Changing a nanobody against a Patella caerulea CARD protein

The target was a CARD domain-containing protein from Patella caerulea, possibly just one domain of it: MQKQSSERIPDEHMAILQPHHDYMLDKIDPEPIVHSMFSKEIFSLDDKEQVLKADNRRNKMVIFLKLLYRSGSNAYPVFYEALENSGYVEMIKLFDDQDKQNRTSEPTFDLK

The starting nanobody, numbered sequentially like the target: EVQLVESGGGLVQAGGSLRLSCVASGITLEDNLLAWYRQPPGNERDWVATIFDDLTTYADSVKGRFTVSRDNAKNTLYLQMNSLEPEDTATYYCWDLDTDIWGQGTLVTVSS

Backbone model:
């Protein structure tokens, strides 16, 4: 199944995700999340199966992130909602804090 | 053993250009998610740019000035930095998501 949304994840969403790769690789179980990504049509059936076939949680998360980064402008919002619904409250706080920090720090640094 | 080795850093005047290289050994970069990060003096490490397949993504602070690219034949990741500003002063690191390996860094100093 082809994804027809925006073809790349926006830079602002990457700036939220990239600082927290260690946390995601260490702590997140992508299995319940990937089902949400499929049901919301962010991931294809093949995408979901690629994630589920990997040998362990870390490797599943590597595949998940590679797919996420190619899934367009709706990828991050749907991922955020799936994490929230799965009870990953600490991850949500890290993302929220990062987004706030990026908005405050980036304009000052950029506008120079 | 897997290694990423950055080079190309140095002292440059504002408005100048530098090209950073990151040479990988022990792994093949072709299918990997690769990124540049930087750590300004006295600050935390910040995301700069990501390349995965043909997808390139940039932090707002460098967008339009920096270009990430990859030469698969040389197993090398590049960062072309143009219109450098004093705020770009940092140690620049390459990172491979698939192996979670970081280089040791190369220092870029931009004088006003």
């Amino acid at each position: 199944m082809q994804k027809q949304s925006s073809e790349r994840i926006p830079d602002e969403h990457m700036a939220i995700l990239q600082p927290h790769h260690d946390y995601m690789l260490d702590k997140i179980d992508p299995e319940p999340i990937v089902h949400s990504m499929f049901s919301k049509e962010i991931f294809s059936l093949d995408d979901k199966e690629q994630v589920l076939k990997a040998d362990n949680r870390r490797n599943k998360m590597v595949i998940f992130l590679k797919l996420l980064y190619r899934s367009g402008s709706n990828a991050y919002p749907v991922f955020y909602e799936a994490l929230e619904n799965s009870g990953y409250v600490e991850m949500i706080k890290l993302f929220d804090d990062q987004d706030k920090q990026n908005r405050t720090s980036e304009p000052t640094f950029d506008l120079k | 053993e897997v290694q990423l080795v950055e080079s190309g850093g140095g002292l440059v005047q504002a408005g100048g250009s530098l090209r950073l290289s990151c040479v990988a050994s022990g792994i093949t970069l072709e299918d990997n998610l690769l990124a540049w990060y930087r750590q300004p003096p006295g600050n935390e490490r910040d995301w700069v740019a990501t390349i995965f397949d043909d997808l390139t993504t940039y932090a707002d602070s460098v967008k339009g000035r920096f270009t990430v690219s990859r030469d698969n034949a040389k197993n090398t990741l590049y960062l072309q930095m143009n219109s450098l500003e004093p705020e770009d002063t940092a140690t620049y690191y390459c990172w491979d998501l698939d192996t979670d390996i970081w280089g040791q860094g190369t220092l870029v100093t931009v004088s006003s």

Nothing was measured in a lab: all structures were predicted, and each outcome was judged by a model's score for the interface.

1. The first mutant was D53I/L55V, in the binder's CDR2. D53 had formed a salt bridge with target R70, and L55 had rested against target R8. It was far inferior by the score to the parent, the best design so far. The binder shifted: V55 still met R8, but I53 only grazed it, and contacts with target M14 and H21 vanished. Losing the charge that paired with R70 may have loosened the loop.

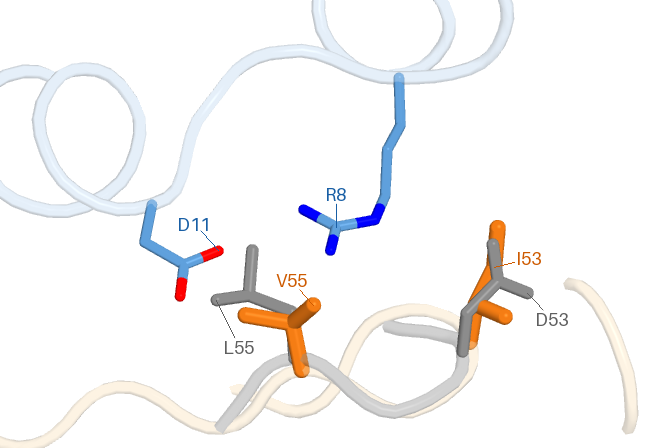
D53I/L55V near target R8 and D11, with the old binder laid onto the new pose, old side chains gray, new ones orange and target residues blue. Each close-up shows one of several predicted models, with close polar atoms joined by dashes; the text counts only contacts that most of the models share.

2. A35V/Y58W changed two binder residues that had no consistent target contact. The score rated it level with the parent, which was retained. V35 just brushed target H21, W58 found no partner, and binder L97 picked up target V62. The added bulk apparently had little to press against.

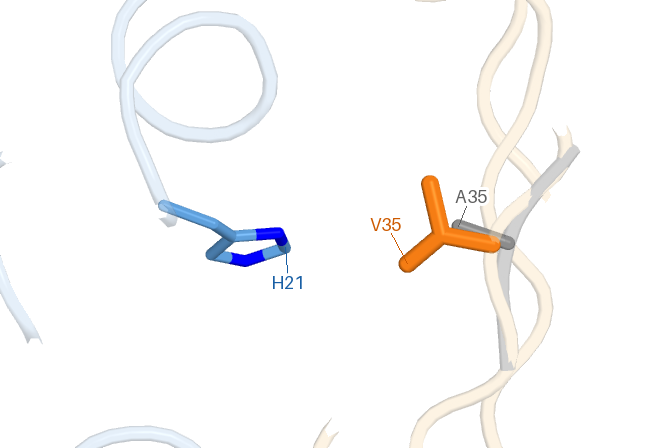
A35V beside target H21.

3. D53V/D100M replaced two binder aspartates, which had made salt bridges to target R70 and R58 respectively. This mutant proved inferior. V53 hardly reached R70, while M100 lay against target L25 and R58. Hydrophobic contact probably did not repay the loss of two polar partners, though either change could have been responsible.

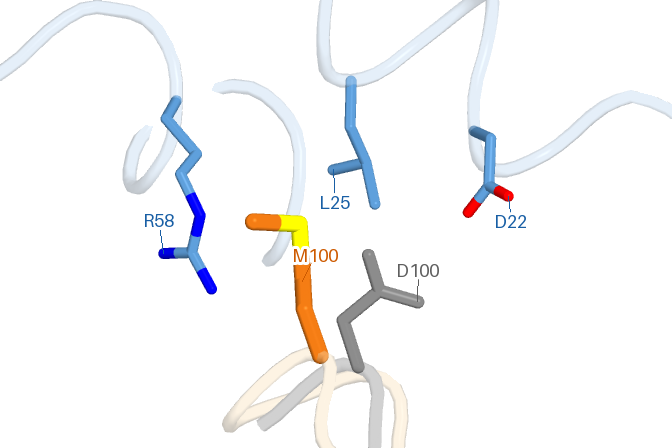
D100M with target D22, L25 and R58.

4. In Y58L/D100E, binder Y58 had lacked a steady partner, and D100 had paired with target R58. The score was essentially unchanged, and the parent stayed. L58 was also unengaged. E100 kept the salt bridge and reached target L25, while binder L97 lost target H21. The longer acid seemed an adequate substitute.

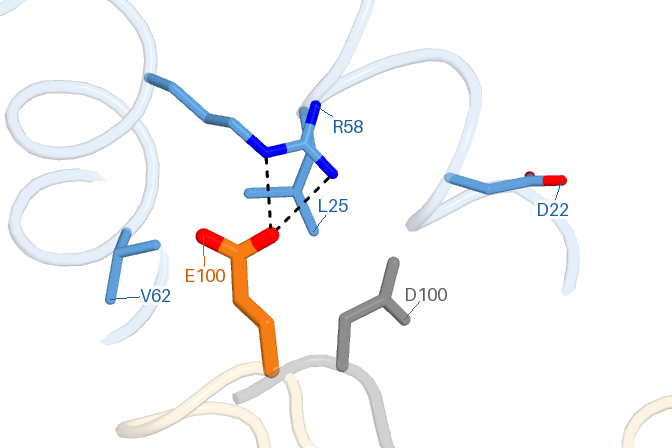
D100E among target D22, L25, R58 and V62.

5. N32E/D98W altered two binder residues facing target K66: N32 had skimmed it, and D98 had formed a salt bridge. By the score, the result was inferior. E32 made no lasting contact, and W98 lay on target I63 and K66. Binder L97 and D60 gained contacts too, but the extra packing plausibly could not replace an acid beside the lysine.

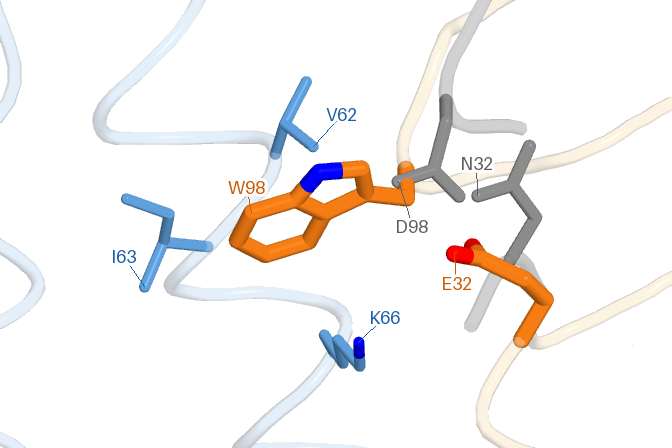
N32E/D98W near target V62, I63 and K66.

6. F52Y/L55D returned to CDR2, where F52 had leaned on target K66 and R70, and L55 on target R8. The mutant scored as inferior to the parent. D55 added a salt bridge to R8, but Y52 held only R70. The tyrosine's hydroxyl may have fitted poorly, costing the contact with K66.

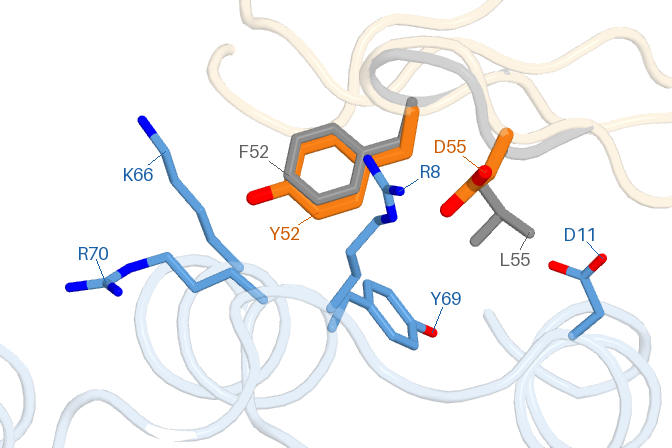
F52Y/L55D with target R8, K66 and R70.

7. D31Y/L33P changed CDR1. D31 had made a backbone hydrogen bond to target K66, and L33 had sat against target Y69. The pair was far inferior by the score, and the model could not place the binder reliably. Proline restricts the backbone and may have distorted the loop, although the bulky tyrosine could also have contributed.

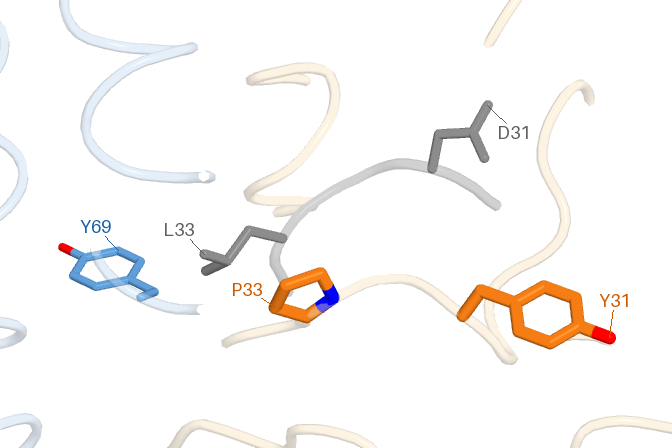
D31Y/L33P near target Y69.

8. With D53E/T57V, the binder residues at stake had bridged to target R70 and touched target M14, respectively. The score showed no real difference, so neither change was kept. E53 preserved the salt bridge, and V57 spread over target M14, A15 and Q18. Position 53 apparently accepted either acid, and 57 tolerated a nonpolar group.

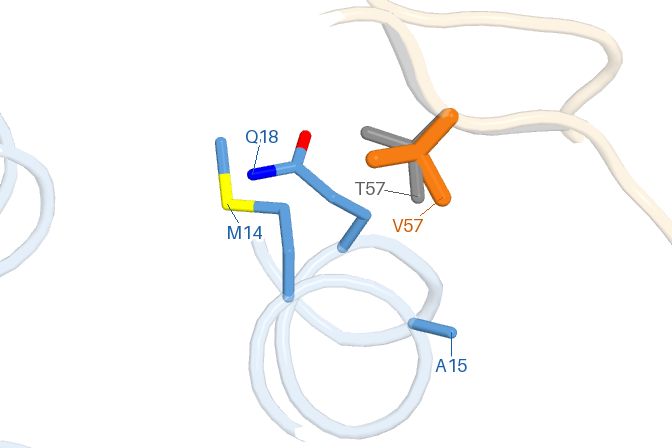
T57V against target M14, A15 and Q18.

9. L55I/L97Y replaced binder leucines that had contacted target R8 and H21, respectively. It came out far inferior, with no dependable binding geometry. One possibility is that tyrosine was too large for the space at 97, but there were no trustworthy contacts to confirm it.

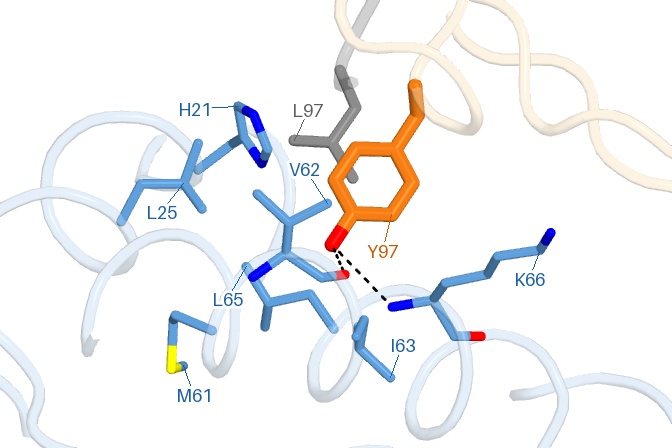
L97Y near target H21, L25, V62 and K66.

10. F52L/T57E changed the binder ring lying on target K66 and R70, and the threonine on target M14. The score judged this mutant inferior. L52 retained only R70, and binder L97 left target H21. E57 touched target M14 and A15 but brought its negative charge close to target D11, a likely source of repulsion.

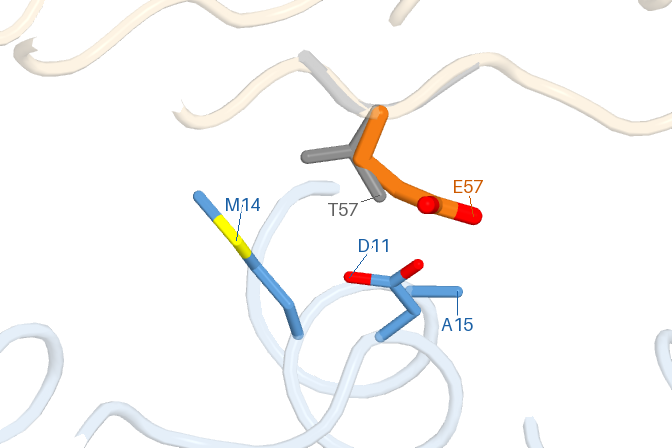
T57E beside target D11, M14 and A15.

11. W95L/D100L put two leucines into CDR3. W95 had grazed target H21, and D100 had been paired with target R58. The outcome was again inferior. L95 had no regular partner, and L100 lay on target L25 and R58, as methionine had. A purely hydrophobic group probably suited this partly charged patch poorly.

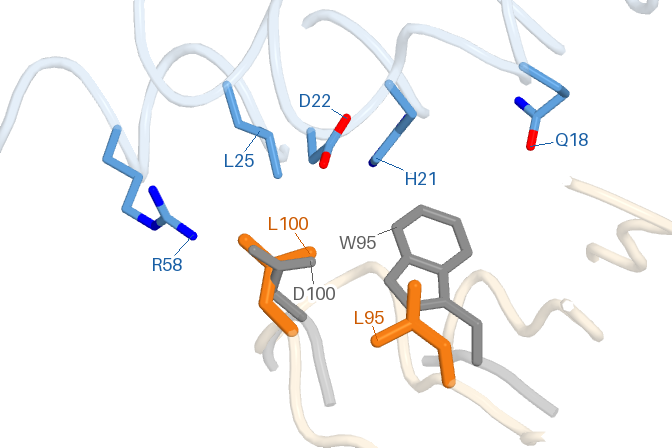
W95L/D100L near target H21, D22, L25 and R58.

12. T50S/D100Y exchanged a binder threonine that just reached target Q18 and the aspartate bridging to target R58. By the score it was far inferior. S50 gained a hydrogen bond to Q18, and Y100 settled against target R58 and V62. The bulky ring seemed the likelier culprit, though the changes were not tested separately.

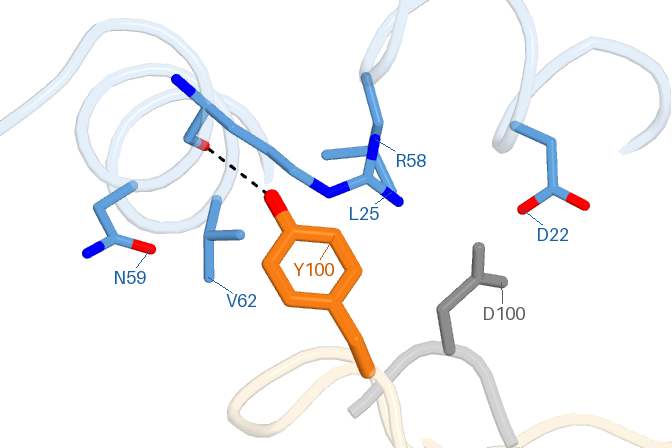
D100Y with target D22, L25, R58 and V62.

13. T50N/F52N introduced two asparagines where the binder had lightly touched target Q18 and packed against target K66 and R70. This mutant was far inferior too, and its position on the target was uncertain. Asparagine at 52 would offer little nonpolar surface to the long stems of lysine and arginine, which may have been part of the problem.

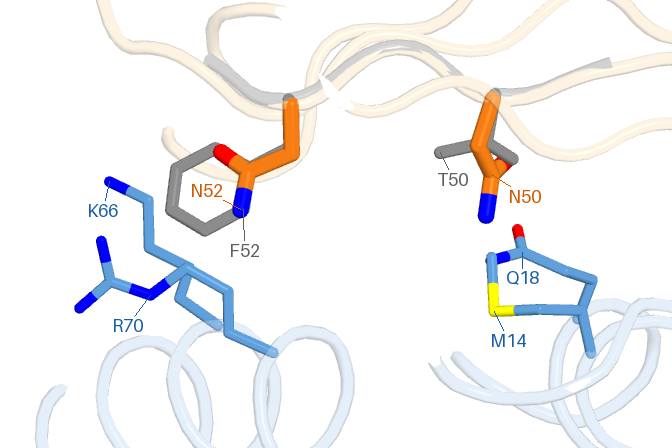
T50N/F52N near target M14, Q18, K66 and R70.

14. L55D/T99S combined changes in CDR2 and CDR3. L55 had rested on target R8, and T99 had skimmed target R58. Superior by the score, it became the new parent. D55 kept the packing and added a salt bridge to R8, while S99 had no steady contact. Target H21 traded binder L97 for W102 and a hydrogen bond from Y37. The charge pairing plausibly helped, suggesting that F52Y had been the burden in mutant 6.

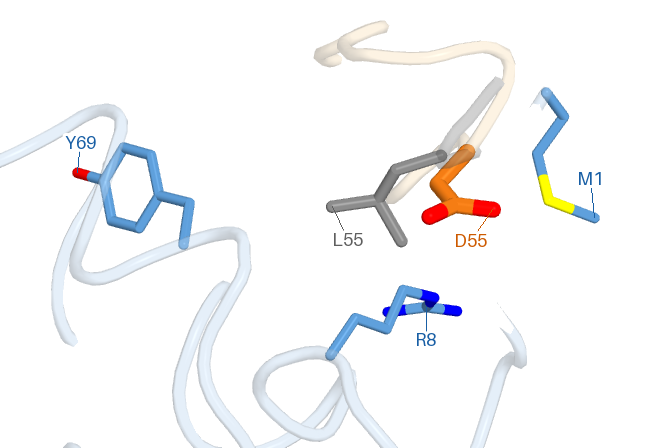
L55D with target M1, R8 and Y69.

15. T50D/L97D added two acids. In the new parent, binder T50 had touched target M14 and hydrogen-bonded to target Q18, while L97 had nestled against target L25, V62 and L65. The score was far inferior, and no convincing complex emerged. Burying a charge among those hydrophobic residues would probably be costly.

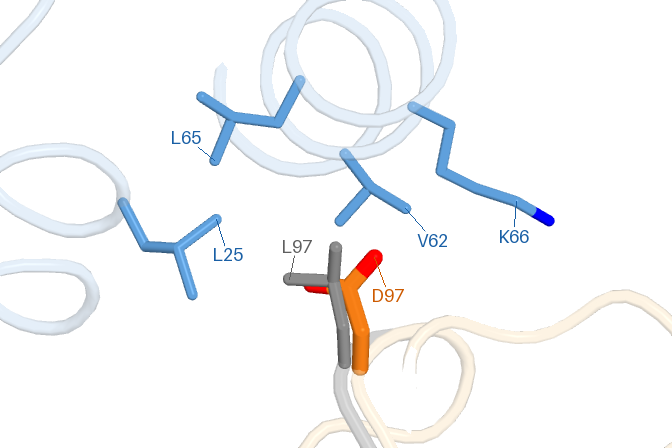
L97D near target L25, V62, L65 and K66.

16. T57F/D100N came next. Binder T57 had touched target M14, and D100 had bridged to target R58 while sitting near the like charge of target D22. The score found this mutant superior, and both changes were carried forward. F57 covered target R8, I9 and M14, while N100 hydrogen-bonded to D22 and met target L25. The ring likely filled more surface, and the amide likely relieved repulsion while staying polar. The R58 salt bridge was evidently dispensable here.

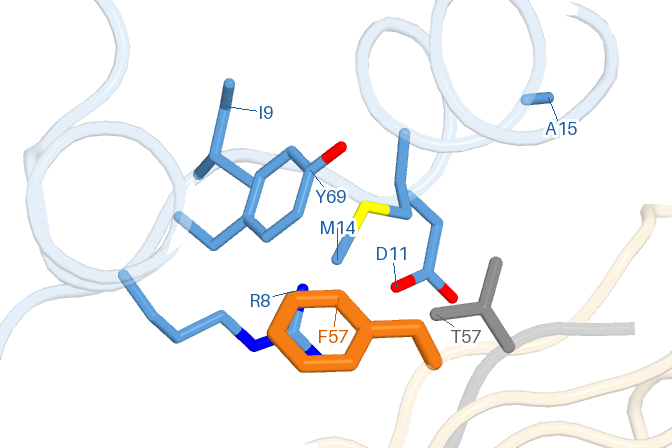
T57F among target R8, I9, D11 and M14.

17. F52L/W95H shrank two binder aromatics. F52 had by now lain against target K66, Y69 and R70, and W95 against target H21. The mutant was superior and took over as parent. L52 held K66 and R70, and H95 hydrogen-bonded to target D22. Binder L97 moved from target L25 and L65 back to H21. The new polar bond may have driven the gain, and F52L's success here pointed to T57E as the trouble in mutant 10.

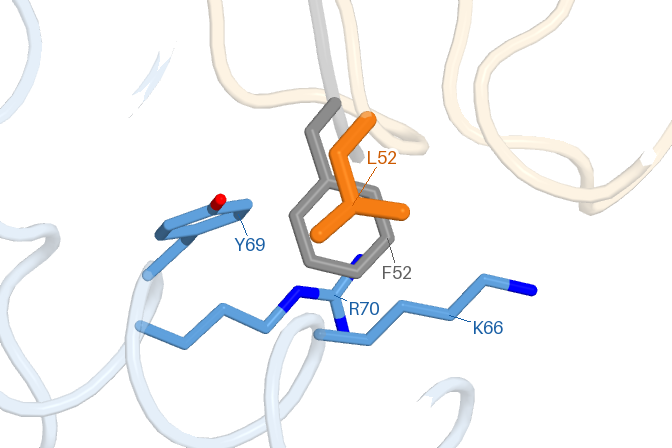
F52L against target K66, Y69 and R70.

18. L33F/L97M replaced the binder leucines resting on target Y69 and H21, respectively. It was inferior by the score. F33 reached target M14, H21, K66 and Y69, and M97 stayed on H21, adding a backbone hydrogen bond. These broader contacts did not explain the decline.

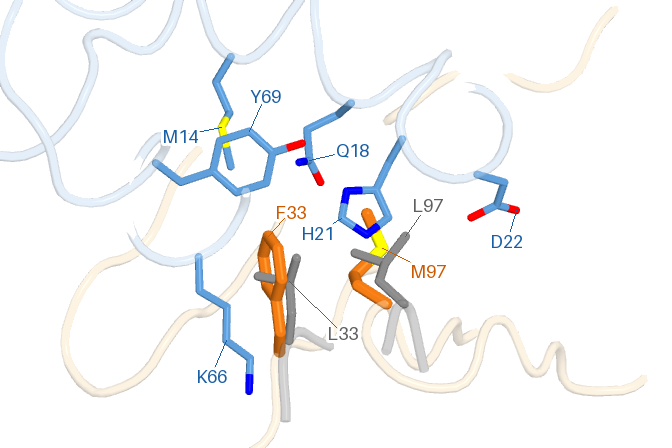
L33F/L97M with target M14, H21, K66 and Y69.

19. F57G/L97V trimmed the binder ring covering target R8, I9 and M14, and the leucine on target H21. The score placed it far below the parent. The binder moved, leaving G57 only brushing R8 and V97 on target Y69. New salt bridges to target R8 and R70 appeared, but binder D31 and T50 lost their contacts. Removing so much nonpolar surface probably unseated the interface.

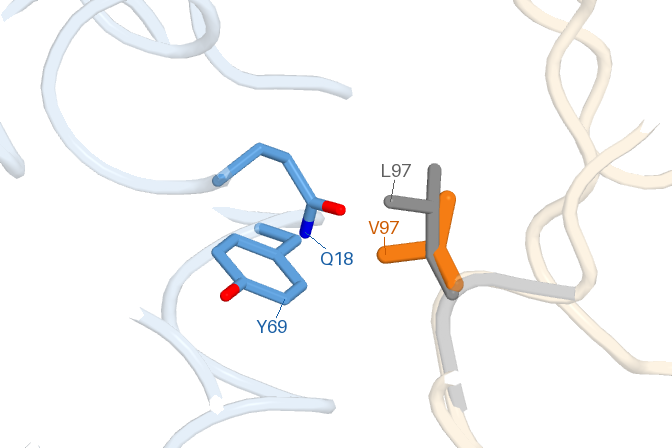
F57G/L97V, showing V97 with target Q18 and Y69.

The best design was mutant 17, carrying F52L/L55D/W95H/T57F/T99S/D100N. It was far superior to the start by the score, and its interface was predicted with confidence.

Its sequence: EVQLVESGGGLVQAGGSLRLSCVASGITLEDNLLAWYRQPPGNERDWVATILDDDTFYADSVKGRFTVSRDNAKNTLYLQMNSLEPEDTATYYCHDLDSNIWGQGTLVTVSS

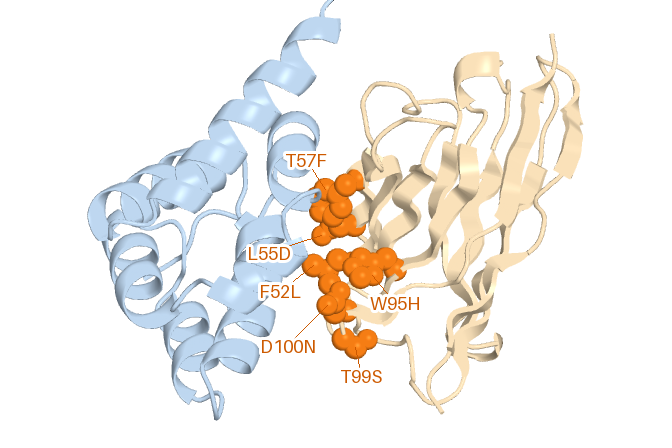
The final complex, with the target pale blue, the binder pale orange and side chains that differ from the start as orange spheres.

The predictions favor a binder that meets this target's basic residues with both acids and nonpolar packing. That means an acid at 53 for target R70, aspartate at 98 for target K66, and leucine at 52 across both. Aspartate at 55 is favored beside target R8, although its salt bridge did not persist in the final model. A large hydrophobic side chain at 57 covers target R8, I9 and M14. Leucines at 33 and 97 meet target Y69 and H21, while neutral polar groups at 95 and 100 hydrogen-bond to target D22. Binder Y37, W47 and T50 support the interface around target Q18, binder K63 pairs with target D11, and binder D31 keeps its backbone hydrogen bond to target K66.

The predictions argue against hydrophobic replacements at binder 53, 98 or 100, an acid or glycine at 57, asparagine or tyrosine at 52, and replacing L33 or L97. Because every mutant carried two changes, these preferences remain inferences, and more contacts alone did not ensure better predicted binding.